An arginine on a helix of the target, a bacterial bacteriocin-protection protein of the YdeI/OmpD-associated family, offers a binder positive charge, hydrogen bond donors and a long stem to lean against. Aromatic side chains lie to one side of it, and a charged, polar patch to the other.

The target sequence is: MQIKFFKSKNEFHKWLQKNHDKASEVWIGFYKKDSGKKGITNQEALDEALCFGWIDGIRKAVDEISYCNRYTPRTTRSKWSKINTEHVQRLMKDGLIQPAGLAAVNAAKADGRWDAAYASPKNSEVPEEFLKQLKKNKKASATFKKLDRRNLFSIAYRLQNAKKQETRDRMIQRFIEKLEQGEPIV

The starting minibinder, 63 residues long, is: SEELKQFIKSLWEKGIRDEKEALEEYQKYLEENGGFSKMSPFTRLMYDLIFLNAAAEYEDEVQ

Structure prediction before any mutation:
Amino acid sequence: MQIKFFKSKNEFHKWLQKNHDKASEVWIGFYKKDSGKKGITNQEALDEALCFGWIDGIRKAVDEISYCNRYTPRTTRSKWSKINTEHVQRLMKDGLIQPAGLAAVNAAKADGRWDAAYASPKNSEVPEEFLKQLKKNKKASATFKKLDRRNLFSIAYRLQNAKKQETRDRMIQRFIEKLEQGEPIV
Amino acid sequence: SEELKQFIKSLWEKGIRDEKEALEEYQKYLEENGGFSKMSPFTRLMYDLIFLNAAAEYEDEVQ
């Protein structure tokens, strides 16, 4: 196993340009926050990988100041997470997606993996008792309208699976307090 | 589950009752015992949500 430490997102971008359709994997090294060393960040590497239809996997420790993740090309069996569909949508909007990344997205849309990745609680799936209280708070309502599907699913799941009304009431109050502060639930 | 309830009880006995702090302890436990970081993002979310509901339920039981 050979670990590569890229100096920047541009260095990894160039590596992907040459290797994304030839290599089967790359192990990317990252320095810990307090190490004092600089290099590509985890988020930068993920963004570049997604642009070329690659995905991160297993994380391993390397030494006291660094760790690594395995990156591989997506296959026809690669699952999509909601978070990664959202990252790709942002990258597409910003014009950064490369042809290989578009191919991976379109393949996932064609065979149902894109829709399966996306937990999509409709507003009707969020309990009416929450929506009724939410409407009383304009700041929380504004934040709620901007929530991604992950957060909508989380609200719906937690409230629907709380057994006691007093538990649900307390959850509702805490969710509204977070939303009022402009914070997501997850 | 009863196993999850006992885990939450142990955190409360240590004074770890803050929701975010408790969740972080659970994620550490999962990492040590099953590789939480190896799980898909959706699977990790489901473990988080199940834990958070169990913790909220426990809070009601002890009040």
């Amino acid at each position: 196993m050979q670990i590569k430490f890229f100096k920047s997102k541009n260095e990894f971008h160039k590596w992907l340009q040459k290797n994304h359709d030839k290599a089967s994997e790359v192990w990317i090294g990252f320095y810990k926050k307090d190490s004092g060393k600089k290099g590509i960040t985890n988020q930068e590497a993920l963004d570049e990988a997604l642009c070329f239809g690659w995905i991160d996997g297993i994380r391993k420790a390397v030494d006291e100041i660094s760790y690594c993740n395995r990156y591989t090309p997506r296959t026809t069996r690669s699952k999509w997470s909601k978070i990664n569909t959202e990252h790709v949508q942002r990258l597409m909007k910003d014009g950064l997606i490369q042809p290989a990344g578009l191919a991976a997205v379109n393949a996932a849309k064609a065979d149902g993996r894109w829709d399966a990745a996306y937990a999509s609680p409709k507003n009707s799936e969020v309990p009416e008792e929450f929506l009724k209280q939410l409407k009383k708070n304009k700041k929380a309502s504004a934040t709620f309208k901007k929530l991604d599907r992950r957060n909508l699913f989380s609200i719906a799941y937690r409230l629907q699976n709380a057994k006691k009304q007093e538990t649900r009431d307390r959850m509702i109050q805490r969710f509204i307090e977070k939303l009022e502060q402009g914070e997501p639930i997850v | 589950s009863e196993e999850l309830k006992q885990f939450i009880k142990s955190l409360w006995e240590k004074g770890i009752r803050d929701e975010k702090e408790a969740l972080e302890e659970y994620q550490k436990y999962l990492e040590e015992n099953g590789g939480f970081s190896k799980m898909s993002p959706f699977t990790r979310l489901m473990y988080d949500l199940i834990f958070l509901n169990a913790a909220a339920e426990y809070e009601d039981e002890v009040q």

Every complex described here is a computed model, so every binding outcome is a prediction rather than a measurement.

Positions up to 63 refer to the binder, and higher numbers to the target. The binder's third helix lays F42, M46, L49 and I50 across the target's aromatic pair, F153 and Y157. N53 hydrogen bonds to the central arginine, R158, while E59 and D60 pair with R174 and R170. Each design modifies the running best, initially this starting sequence.

The first design combines D18->P, F42->E and A56->E, and predicted affinity falls. Loop position 18 stays off the target. E56 forms salt bridges with R158, R170 and R174, but E42 gives up the packing against F153, and the binder shifts. The new charge pairs apparently do not cover the losses.

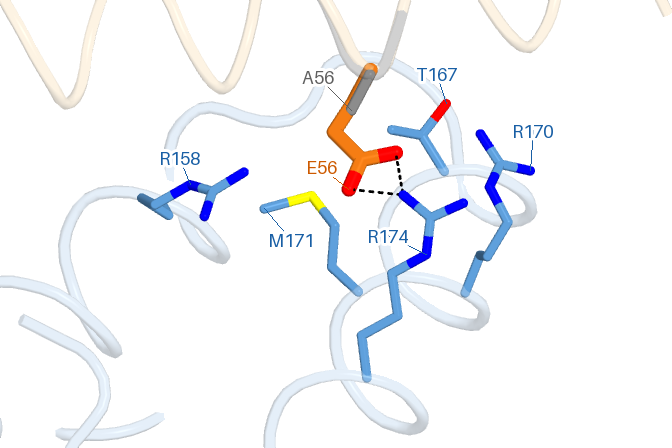
A56->E is shown near target R158, R170 and R174, with the old binder overlaid on the new pose, the old side chain gray, the new one orange and target residues blue. Here and below, any dashes link polar atoms that lie close in one sampled model; the text goes by what most predictions agree on, which may be fewer bonds.

Without the proline, F42->E and A56->E still come out behind in the prediction. The same exchange of contacts occurs, and hydrogen bonds from L52 to R158 and from N53 to N161 disappear. The proline is therefore not needed for the setback.

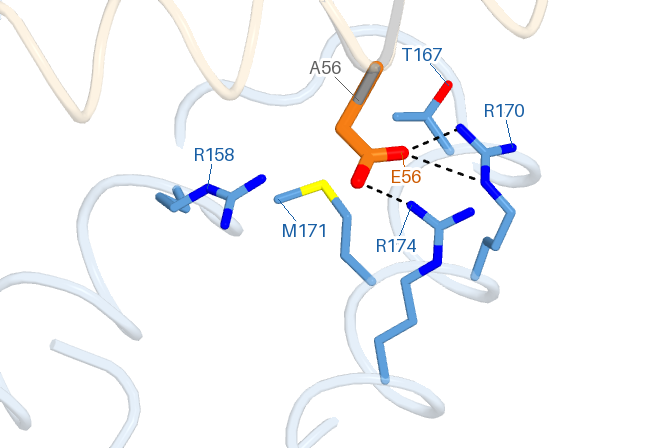
A56->E appears among target R158, R170, M171 and R174, with the binders superimposed.

E19->P with E59->L is expected to reduce affinity sharply. E19, in the second helix, had paired with R158, and E59 with R174. Neither replacement can form a salt bridge, and proline may also disturb the local backbone. The variant cannot be placed reliably, so these explanations rest on the old contacts.

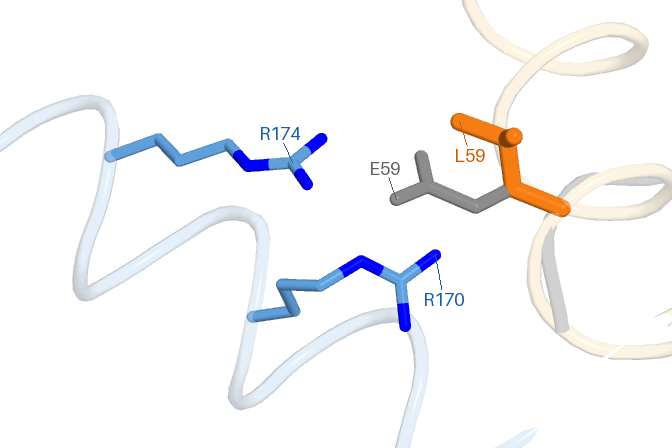
E59->L is overlaid on the earlier pose beside target R170 and R174.

The combination of F42->E, N53->Q and E59->Y is predicted to be strongly deleterious. No dependable binding arrangement emerges. N53 had reached the backbones of R158 and N161, a geometry that a longer glutamine might miss, but the loss of the ring at 42 or the charge at 59 could matter as much.

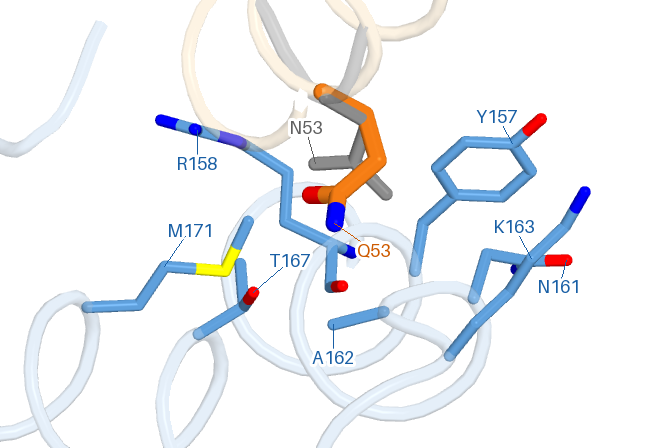
N53->Q is placed on the earlier pose near target R158, N161 and M171.

With G34->K, Y47->L and E61->W, predicted affinity rises. Position 34 in the second helix and positions 47 and 61 in the third make no lasting target contact before or after, so their own contacts do not explain the gain. The effect may be indirect, since E57 acquires a hydrogen bond to the backbone of K163. All three substitutions enter the running best.

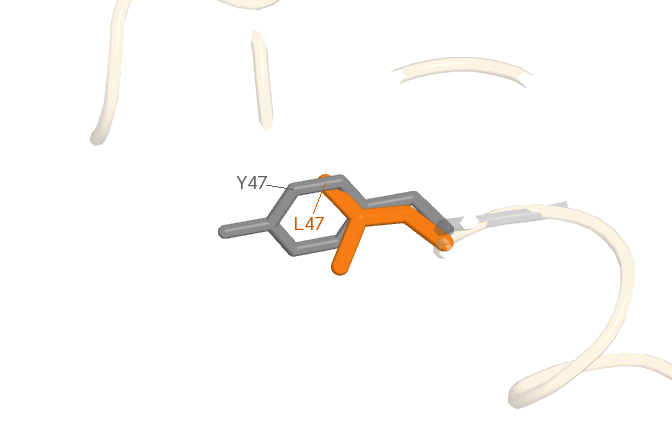
Y47->L is shown with no target residue near enough to draw.

The next design carries K34->Y and A56->E, and the modelled interface deteriorates. Y34 finds target P99, and E56 engages the three arginines where alanine made only glancing contact. However, the L52 backbone loses its hydrogen bond to R158, suggesting that a larger residue at 56 disturbs its neighbours.

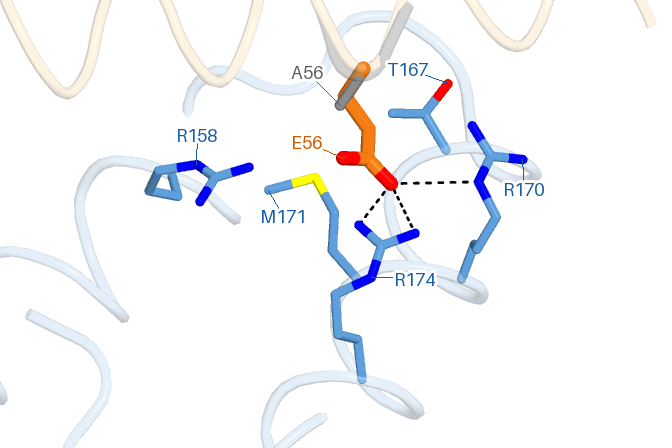
An overlay shows A56->E facing target R158, T167, R170 and R174.

Predicted affinity falls with I50->W and L52->Y. Tryptophan only grazes Y157, just as isoleucine did. Y52 still rests against R158, but its backbone hydrogen bond is gone and the binder moves. The extra bulk seems to displace the helix without adding useful packing.

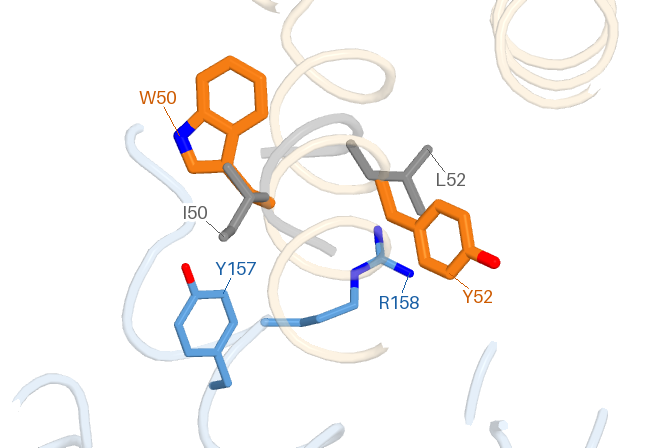
I50->W and L52->Y are seen beside target Y157 and R158, with the binders overlaid.

Together, I50->Y, N53->Q and E57->Q come out far behind in the prediction. The placement is too uncertain to assign new contacts. In the running best, I50 makes little contact, whereas N53 bonds to R158 and N161, and E57 to T167 and the backbones of K163 and K164. Backbone groups have little freedom to adjust, so even conservative changes to their partners may be costly.

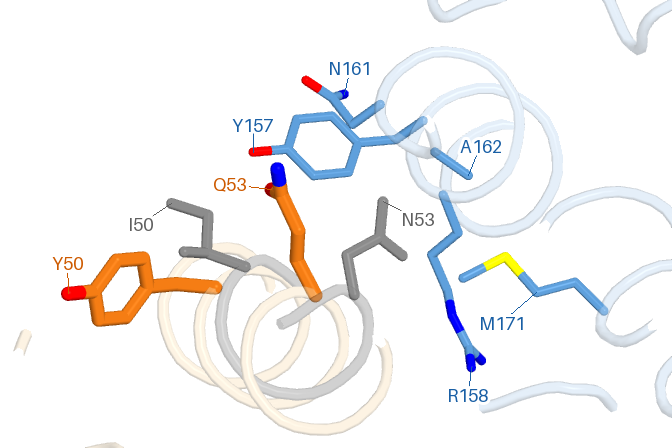
N53->Q and I50->Y are drawn with target Y157, R158 and N161.

A55->V with D60->T is predicted to be beneficial. Position 55 remains out of contact. D60 has no persistent partner in the running best, whereas T60 packs against E166 and hydrogen bonds to T167 and R170. A neutral hydroxyl plausibly suits the neighbourhood of acidic E166 better than a carboxylate, although valine may contribute too. Both substitutions are carried forward.

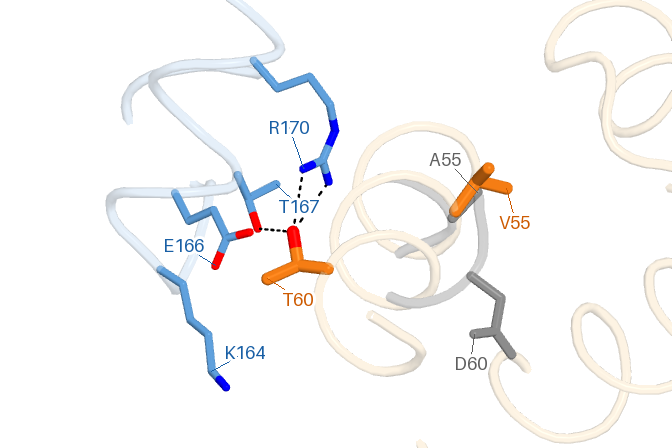
D60->T and A55->V appear in an overlay with target E166, T167 and R170.

A56->T paired with T60->A is expected to reduce affinity. T56 gains a hydrogen bond to R158 but drops the backbone bond to R170. A60 still touches E166, yet lacks the hydroxyl for bonding to T167 and R170. The binder shifts and E57 lets go of K163, so crowding at 56 and lost polarity at 60 are both possible causes.

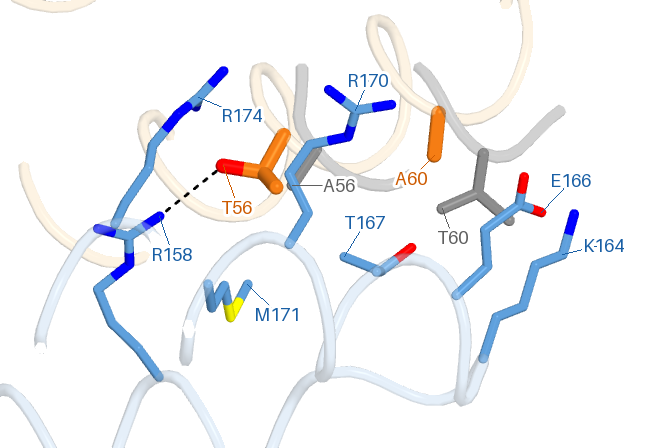
A56->T and T60->A are shown among target R158, E166, T167 and R170.

With A56->N and E57->H, the modelled interface deteriorates markedly. N56 meets M171 instead of bonding to R170, and H57 keeps none of the glutamate's contacts with K163, K164 and T167. Histidine is probably a poor stand-in for a carboxylate that accepts several hydrogen bonds at once. L52, N53 and E59 lose polar contacts as well.

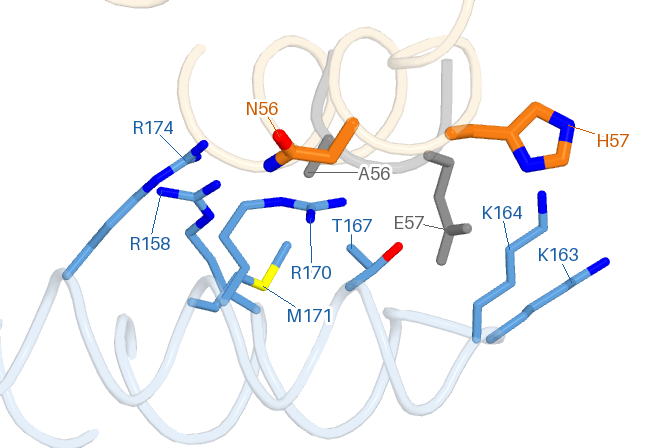
E57->H and A56->N are drawn near target K163, K164, T167 and M171.

Applied to the current running best, F42->E and A56->E are predicted to be deleterious. E56 pairs with R170 and R174, but position 42 leaves F153, N53 releases N161, and E57 loses part of its hold on the target loop. Added salt bridges again coincide with lost backbone hydrogen bonds.

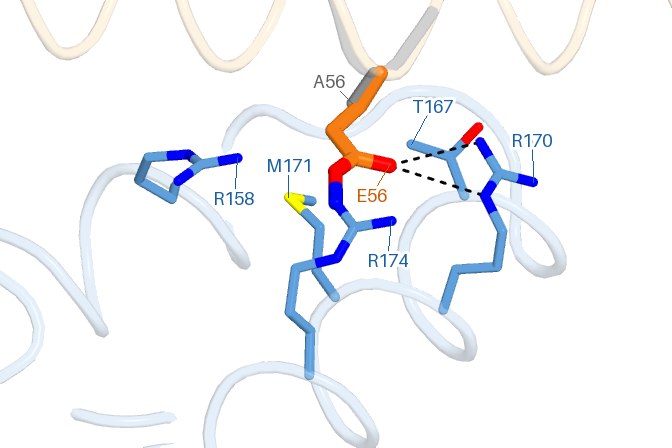
Superimposed binders show A56->E next to target R170, M171 and R174.

For F42->G with T60->D, predicted affinity falls steeply. Glycine has no side chain to cover F153 and tends to destabilize helices. D60 bonds to T167 and pairs with R170, but brings negative charge close to E166. Either substitution could contribute, and both N53 and E57 lose bonds to the target backbone.

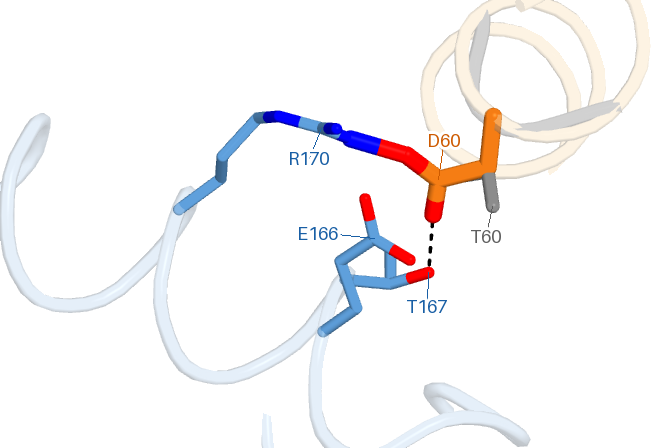
T60->D is shown in an overlay beside target E166, T167 and R170.

A design bearing M39->H and N53->I comes out far behind in the prediction. Loop position 39 has no regular partner in either form. I53 packs against Y157, R158 and N161, but its side chain cannot make asparagine's hydrogen bonds, which makes it the likelier cause.

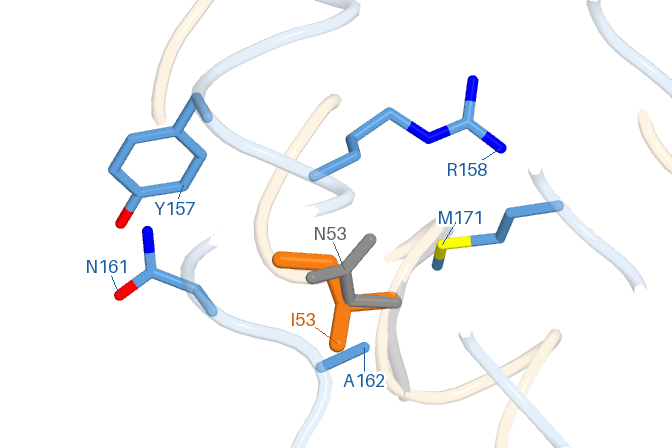
N53->I is pictured with target Y157, R158 and N161.

P41->S together with M46->V is expected to enhance affinity. S41 brushes R150, where proline had no stable contact. V46 keeps methionine's contact with F153 and exchanges Y157 for A116 and A119, while K34, M39 and F42 gain packing against A110, D111 and A116, respectively. The compact valine may let the binder settle against this surface, though its effect cannot be separated from serine's. Both substitutions are kept.

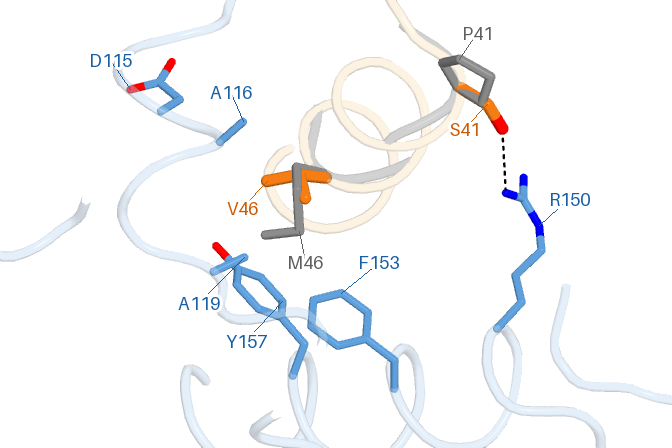
M46->V and P41->S appear with target A116, A119, R150 and F153, the old binder overlaid on the new pose.

The best design overall, far ahead of the start in the prediction, carries G34->K, P41->S, M46->V, Y47->L, A55->V, D60->T and E61->W.

Its sequence is: SEELKQFIKSLWEKGIRDEKEALEEYQKYLEENKGFSKMSSFTRLVLDLIFLNAVAEYETWVQ

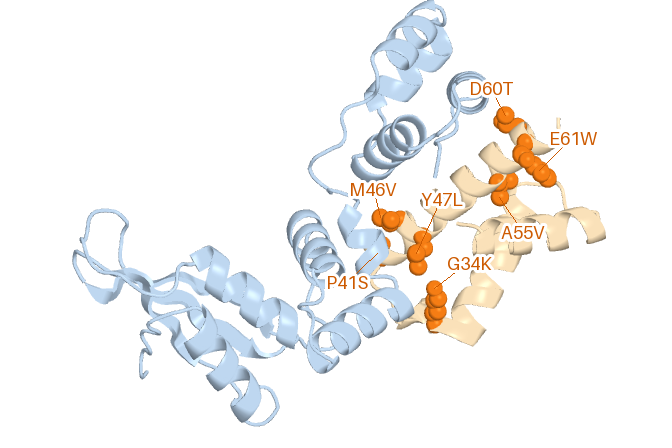
The whole final complex shows the target in pale blue and the binder in pale orange, with side chains that differ from the start as orange spheres.

Against this target, the predictions favor a helix that is nonpolar at one end of its binding face and polar at the other. Aromatic F42 and aliphatic L45, V46, L49 and I50 cover the surface around target A116, F153 and Y157. In the middle, the L52 backbone and the short amide of N53 hold R158, with a small alanine at 56. Farther along, the models favor glutamate at 57 for the backbones of K163 and K164, an acid at 59 for R170 and R174, and a neutral hydroxyl at 60 beside E166.

The predictions disfavor designs that remove the ring at 42, put large aromatics at 50 and 52, enlarge 56 even to gain salt bridges, or replace N53, E57 or E59. Because these substitutions always come in combination, each preference is an inference about its position.